# Mutating a minibinder against an ABC transporter domain-containing protein

The target is an ABC transporter domain-containing protein from the Terrabacteria group.

Target sequence: MSTSPILEIEALSLATKSNETLVDNVGFSLNKGESLGLVGESGSGKSLTLRAILGLLPHGVRQTGGVIKSEVSSAMVFQDPRGALDPLCPVVKQLAEVVYFRQKVSRKASRVVALELLEMLGLPDSLKRTDRYPSQLSGGQCQRIVIAIALACKPGILLCDEPTTALDVTVQRQIIETIARLQQELGFAMVFVTHNLAVAAAMCSKLAVMKKGQIVEHGNTLNVLQNPQNPYTQMLINSVLPLPELEGSGQLWS

Starting minibinder: MKEDEKEFLEKKIEEIRKKFGEELEEEVEFLEEMKEKDLEEMSDDEAIKAAHIVFFPKQLADL

All structures here are computed models, and every binding outcome is a prediction rather than a measurement.

1. Judged against the starting design, the Q59T variant's predicted hold on the target is far looser. In binder helix 4, Gln59 lies against target Phe78 and Ala84 and hydrogen-bonds to the backbone of Gly83. Threonine may be too short to do the same, though the variant cannot be placed reliably enough to tell. The start remains the working design.

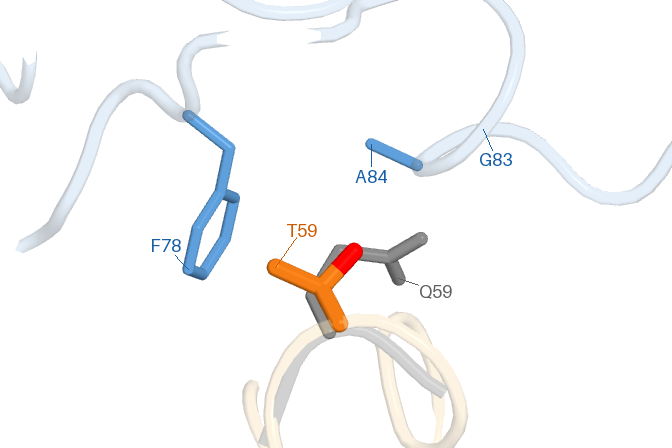
Q59T with target Phe78, Gly83 and Ala84, showing the old side chain in gray, the new one in orange and target residues in blue. These views use one predicted model apiece and draw its polar contacts as dashes; a bond that most other predictions lack is treated as absent in the text.

2. E27Q: predicted binding holds steady versus the working design. Either side chain at this helix 2 position only grazes target Leu56 and Leu57, which may be why the charge matters little. Backbone hydrogen bonds to target His59 and Lys104 drop out elsewhere, and Glu27 stays.

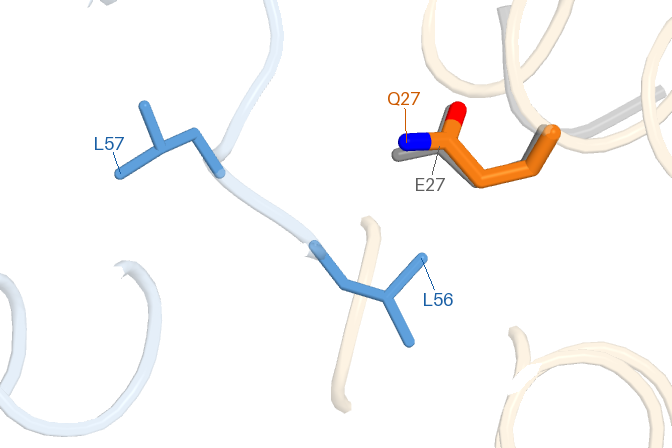
E27Q beside target Leu56 and Leu57.

3. What I48T produces in the model is tighter binding. In binder helix 3, isoleucine rests against target Ser73, Arg102 and Cys153. Threonine keeps the Cys153 contact and hydrogen-bonds to Arg102, suggesting that a small hydroxyl-bearing side chain suits this partly polar spot in the present setting. The mutation joins the working design.

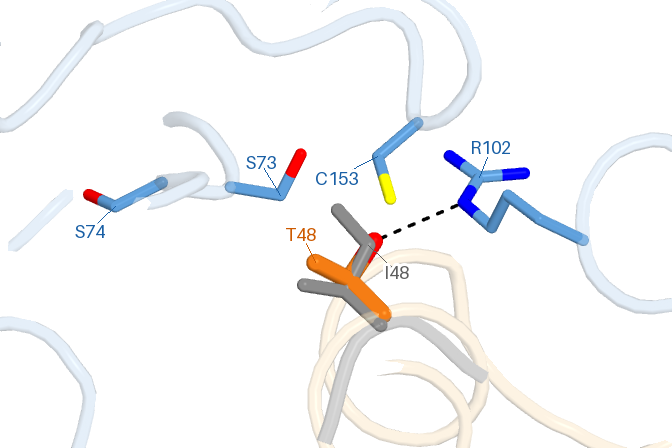
I48T with target Ser73, Arg102 and Cys153.

4. Judged against the working design, A51W confers diminished predicted binding. Ala51, in binder helix 3, touches target Phe101, while tryptophan also reaches Val98, Arg102, Ile149 and Cys153. Elsewhere, contacts with target Tyr100 and Lys104 are lost, so the bulky ring may fit only by displacing other parts of the binder. It is not kept.

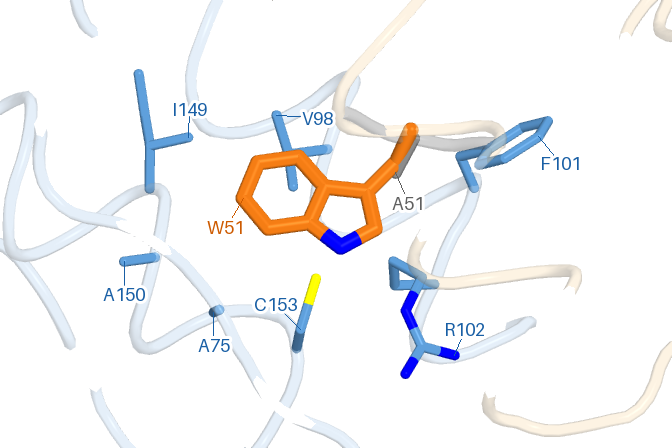
A51W among target Val98, Phe101, Arg102, Ile149 and Cys153.

5. What is modeled here is E22M, and it appears to leave binding unaffected. Glu22, in binder helix 2, skims target His59, and methionine makes a backbone hydrogen bond to it. Such a bond needs no particular side chain, and the starting glutamate makes it too. The working design is unchanged.

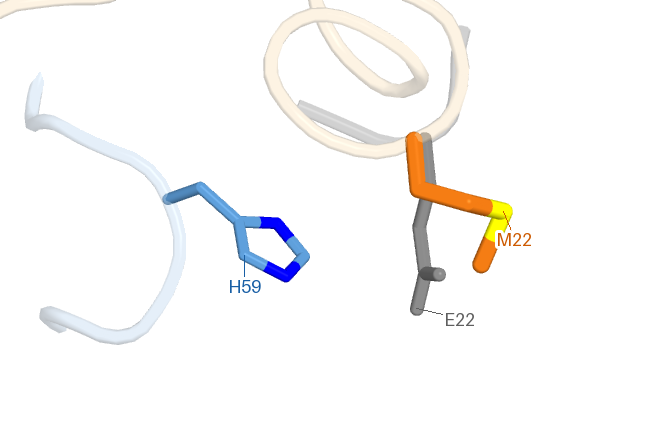
E22M next to target His59.

6. Per the model, F8N+L9R+L39H+H52N probably impairs recognition of the target severely. Binder Phe8 and Leu9, in helix 1, cover target Phe101, and their polar replacements make no lasting contact. Binder His52 sits against target Leu54, Ala75 and Phe78 and hydrogen-bonds to the Met76 backbone, whereas asparagine hardly reaches that surface. In a binder loop, His39 adds contacts with target Tyr100 and Phe101. Lost packing plausibly outweighs that gain, but no single mutation can be blamed, and all are dropped.

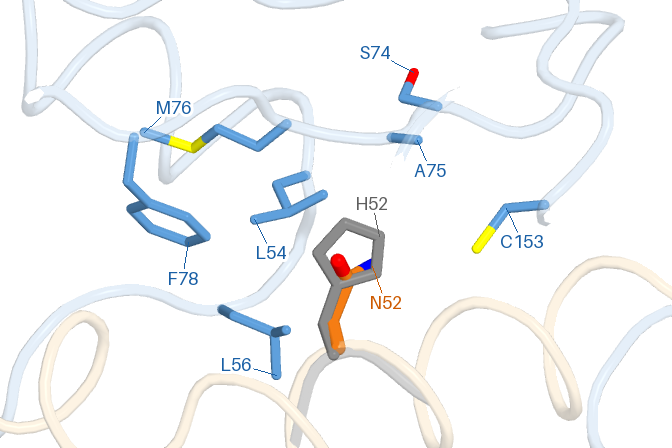
H52N with target Leu54, Ala75, Met76 and Phe78.

7. Compared with the working design, the D45L+A47Q variant's computed hold is much looser. In binder helix 3, Leu45 meets target Ser73 as aspartate does, and Gln47 presses on Arg102, which alanine only brushes. Meanwhile the binder loses its backbone hydrogen bonds to target Lys104, and its Thr48 leaves target Cys153. The pair may shift how the helix sits, and neither is kept.

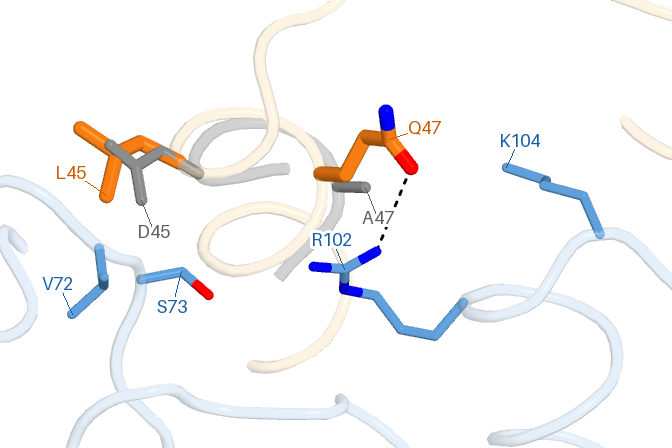
D45L+A47Q near target Ser73, Arg102 and Lys104.

8. L63R: modeled binding stays level with the working design. The binder's last residue leans on target Pro58 as leucine and scarcely meets it as arginine. This terminal contact seems to contribute little, and Leu63 remains.

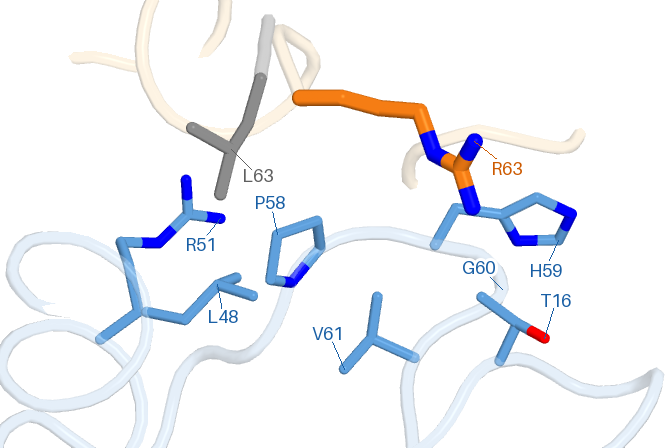
L63R with target Pro58 and its surroundings, including Leu48 and Arg51.

9. What A51I+D62K produces is tighter predicted binding. Binder position 51 trades its contact with target Phe101 for Val98, Arg102 and Cys153. Position 62, in the binder's tail, keeps its backbone hydrogen bond to target Arg51 despite the charge reversal. Isoleucine plausibly fills a largely nonpolar hollow without tryptophan's bulk, although neither mutation is tested alone. Both enter the working design.

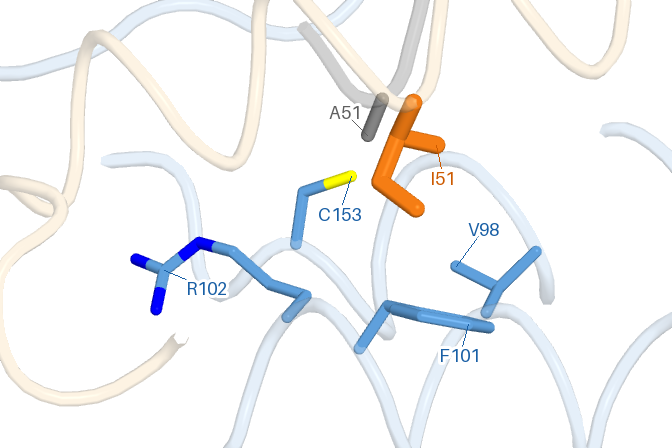
A51I with target Val98, Phe101, Arg102 and Cys153.

10. Judged against the working design, F8H+K12H confers no real change in predicted binding. Binder position 8 gives up its packing against target Phe101, and position 12 loses a faint contact with Asp86. Binder Met42 and Ala47 now touch target Phe101, and binder Asp44 gains a salt bridge to target Lys104, which may compensate. The pair is set aside.

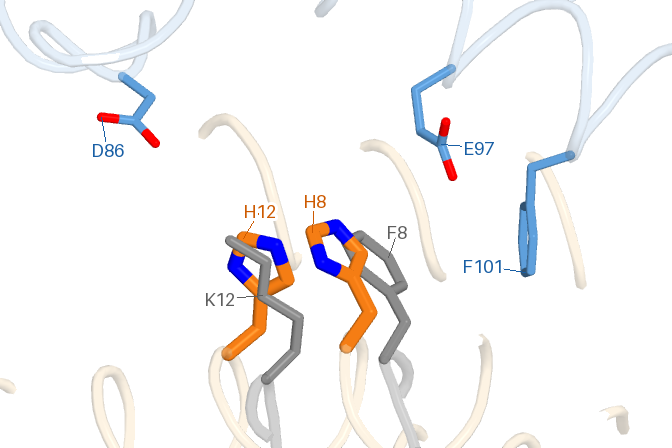
F8H+K12H with target Asp86, Glu97 and Phe101.

11. The mutation modeled next is T48I, and it appears to leave binding as it is. Restoring isoleucine replaces the hydrogen bond to target Arg102 with packing and retains Cys153, while binder Lys12 gains a salt bridge to target Asp86. Threonine's advantage in step 3 may therefore depend on its surroundings, which now include binder Ile51. The working design keeps Thr48.

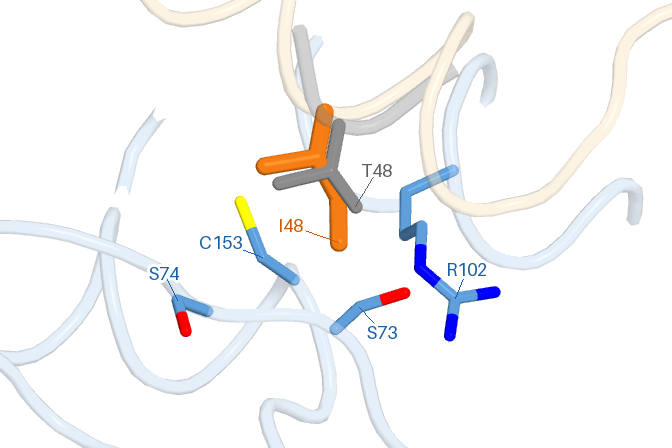
T48I with target Ser73, Arg102 and Cys153.

12. Per the model, E5F+E40D+D44L+L60I probably impairs recognition by a wide margin. On the binder, Phe5 cannot make glutamate's hydrogen bond to target Tyr100, and Leu44 touches target Arg102 without aspartate's salt bridge. Binder Ile60 keeps the backbone hydrogen bond to target Arg51 but no longer packs against it, and position 40 stays at the fringe of target Lys104. Lost polar pairings and poorer packing could both contribute. None is carried forward.

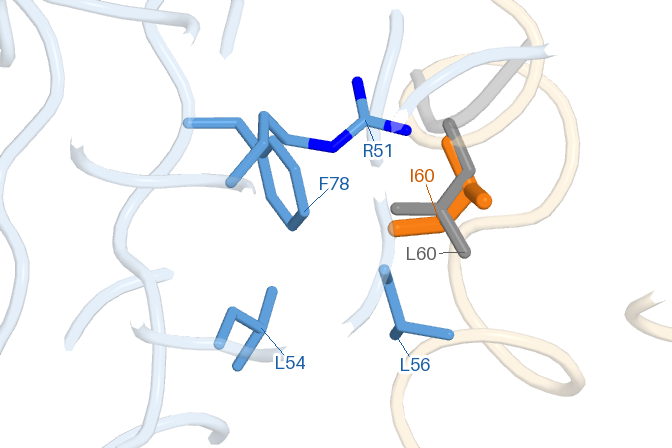
L60I with target Arg51, Leu56 and Phe78.

13. Set against the working design, the I51Y+I53V variant's predicted hold is looser. Binder Tyr51 keeps isoleucine's partners and extends to target Ile149, while binder Val53 still meets target Leu56. Binder Glu5 loses its hydrogen bond to target Tyr100 and its contact with Phe101. As with tryptophan, a large ring at 51 may unsettle the neighboring interface, though the smaller valine could share the blame. Both are dropped.

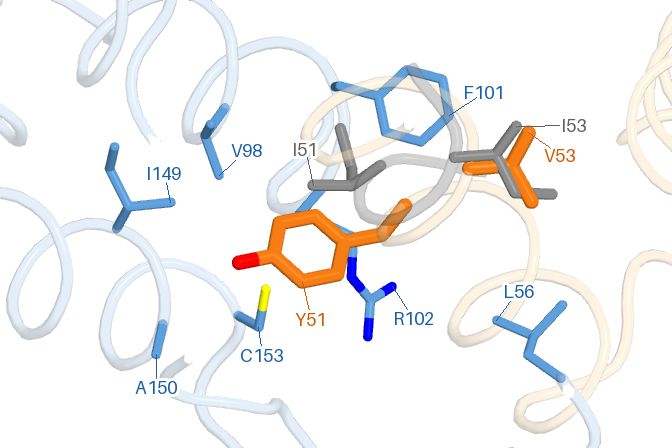
I51Y+I53V with target Leu56, Val98, Arg102, Ile149 and Cys153.

14. E23K+T48I+A50M+H52Y: predicted binding improves over the working design. In binder helix 3, Met50 reaches target Phe101, where alanine has no stable contact. Binder Tyr52 preserves histidine's packing against target Ala75, Met76 and Phe78 and its hydrogen bond to the Met76 backbone, but leaves Leu54. Binder Ile48 keeps target Cys153 without the bond to Arg102, and binder position 23 stays marginal to target His59. Better nonpolar coverage is a plausible reason, but the credit cannot be divided. All four join the working design.

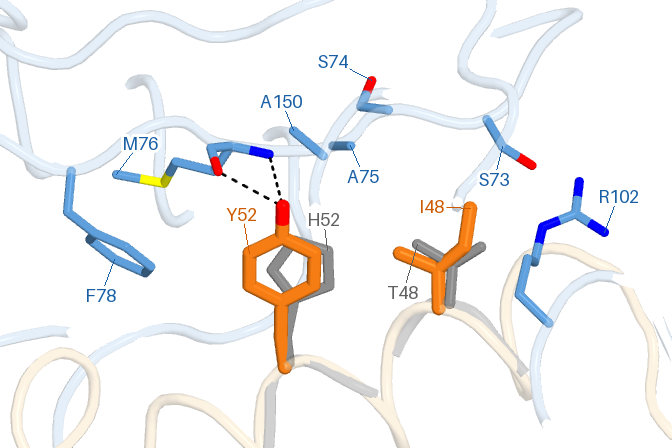
T48I+H52Y with target Ala75, Met76, Phe78 and Arg102.

15. What D44N produces in the model is essentially unaltered binding. At the start of binder helix 3, the salt bridge to target Arg102 becomes a hydrogen bond, and the packing persists. A neutral polar partner seems sufficient for this arginine. The working design retains Asp44.

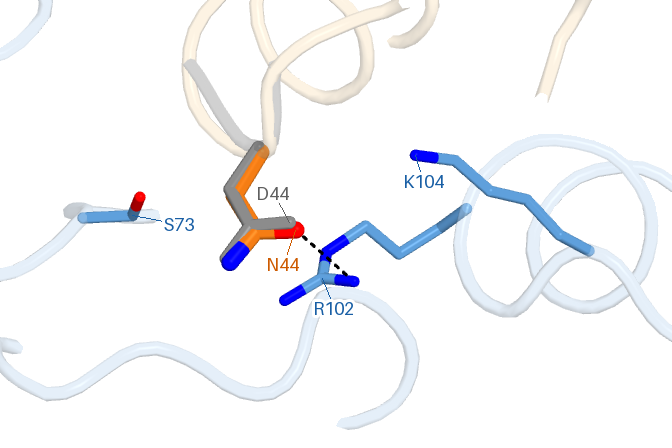
D44N with target Ser73, Arg102 and Lys104.

16. Judged against the working design, K12E+M42V+F55Y+F56S confers no appreciable change in computed binding. Binder position 12 loses its salt bridge to target Asp86, while position 42 keeps its backbone hydrogen bond to target Lys104. Binder Ser56 retains target Phe78 but gives up Ala84 and Ile149. Binder Tyr55 stays on target Val98, adds Gln94 and hydrogen-bonds to Glu97, perhaps offsetting those losses. The set is not adopted.

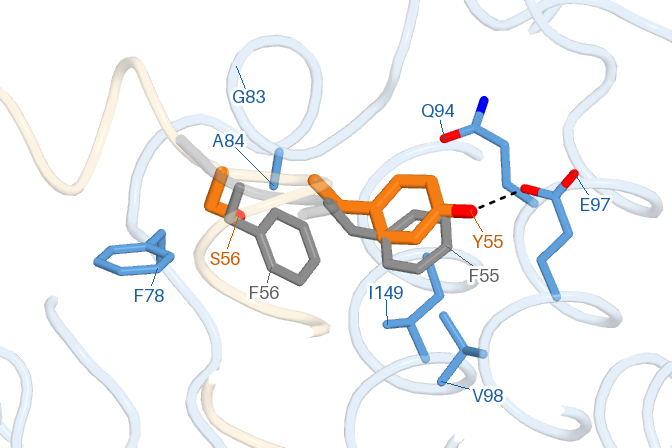
F55Y+F56S with target Phe78, Ala84, Gln94, Glu97, Val98 and Ile149.

The best design overall is the one from step 14, predicted to bind far better than the start and modeled with a confident interface. It carries E23K+A50M+A51I+H52Y+D62K, with position 48 back at isoleucine.

Final sequence: MKEDEKEFLEKKIEEIRKKFGEKLEEEVEFLEEMKEKDLEEMSDDEAIKMIYIVFFPKQLAKL

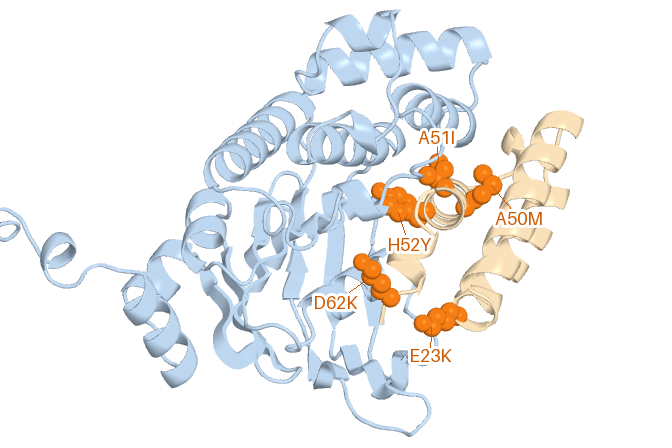
The whole final complex, with the target in pale blue, the binder in pale orange and side chains that differ from the start as orange spheres.

The predictions favor an interface carried by binder helices 3 and 4. At position 51 they lean toward a medium-sized hydrophobic side chain, such as isoleucine, facing target Val98 and Cys153. At 52 they point to a ring, histidine or tyrosine, that can lie against target Phe78 and hydrogen-bond to the Met76 backbone. Position 59 is best left as glutamine, which reaches the backbone of target Gly83. Position 48 accepts threonine or isoleucine, depending on context.

Around this core, the best design covers target Phe101 with binder Phe8, Leu39 and Met50, and lays binder Leu60 against target Arg51 and Leu56. It also offers polar partners to target Tyr100 and Arg102, through glutamate at binder position 5 and aspartate at 44, where asparagine serves about as well. Binder positions 22, 27 and 63 tolerate the mutations tried.

The predictions argue against threonine at 59 and large aromatic rings at 51, even though those rings touch more of the target. With less certainty, because the mutations come in groups, they also disfavor shrinking position 52 while making 8 and 9 polar, turning 5 and 44 hydrophobic, and combining leucine at 45 with glutamine at 47.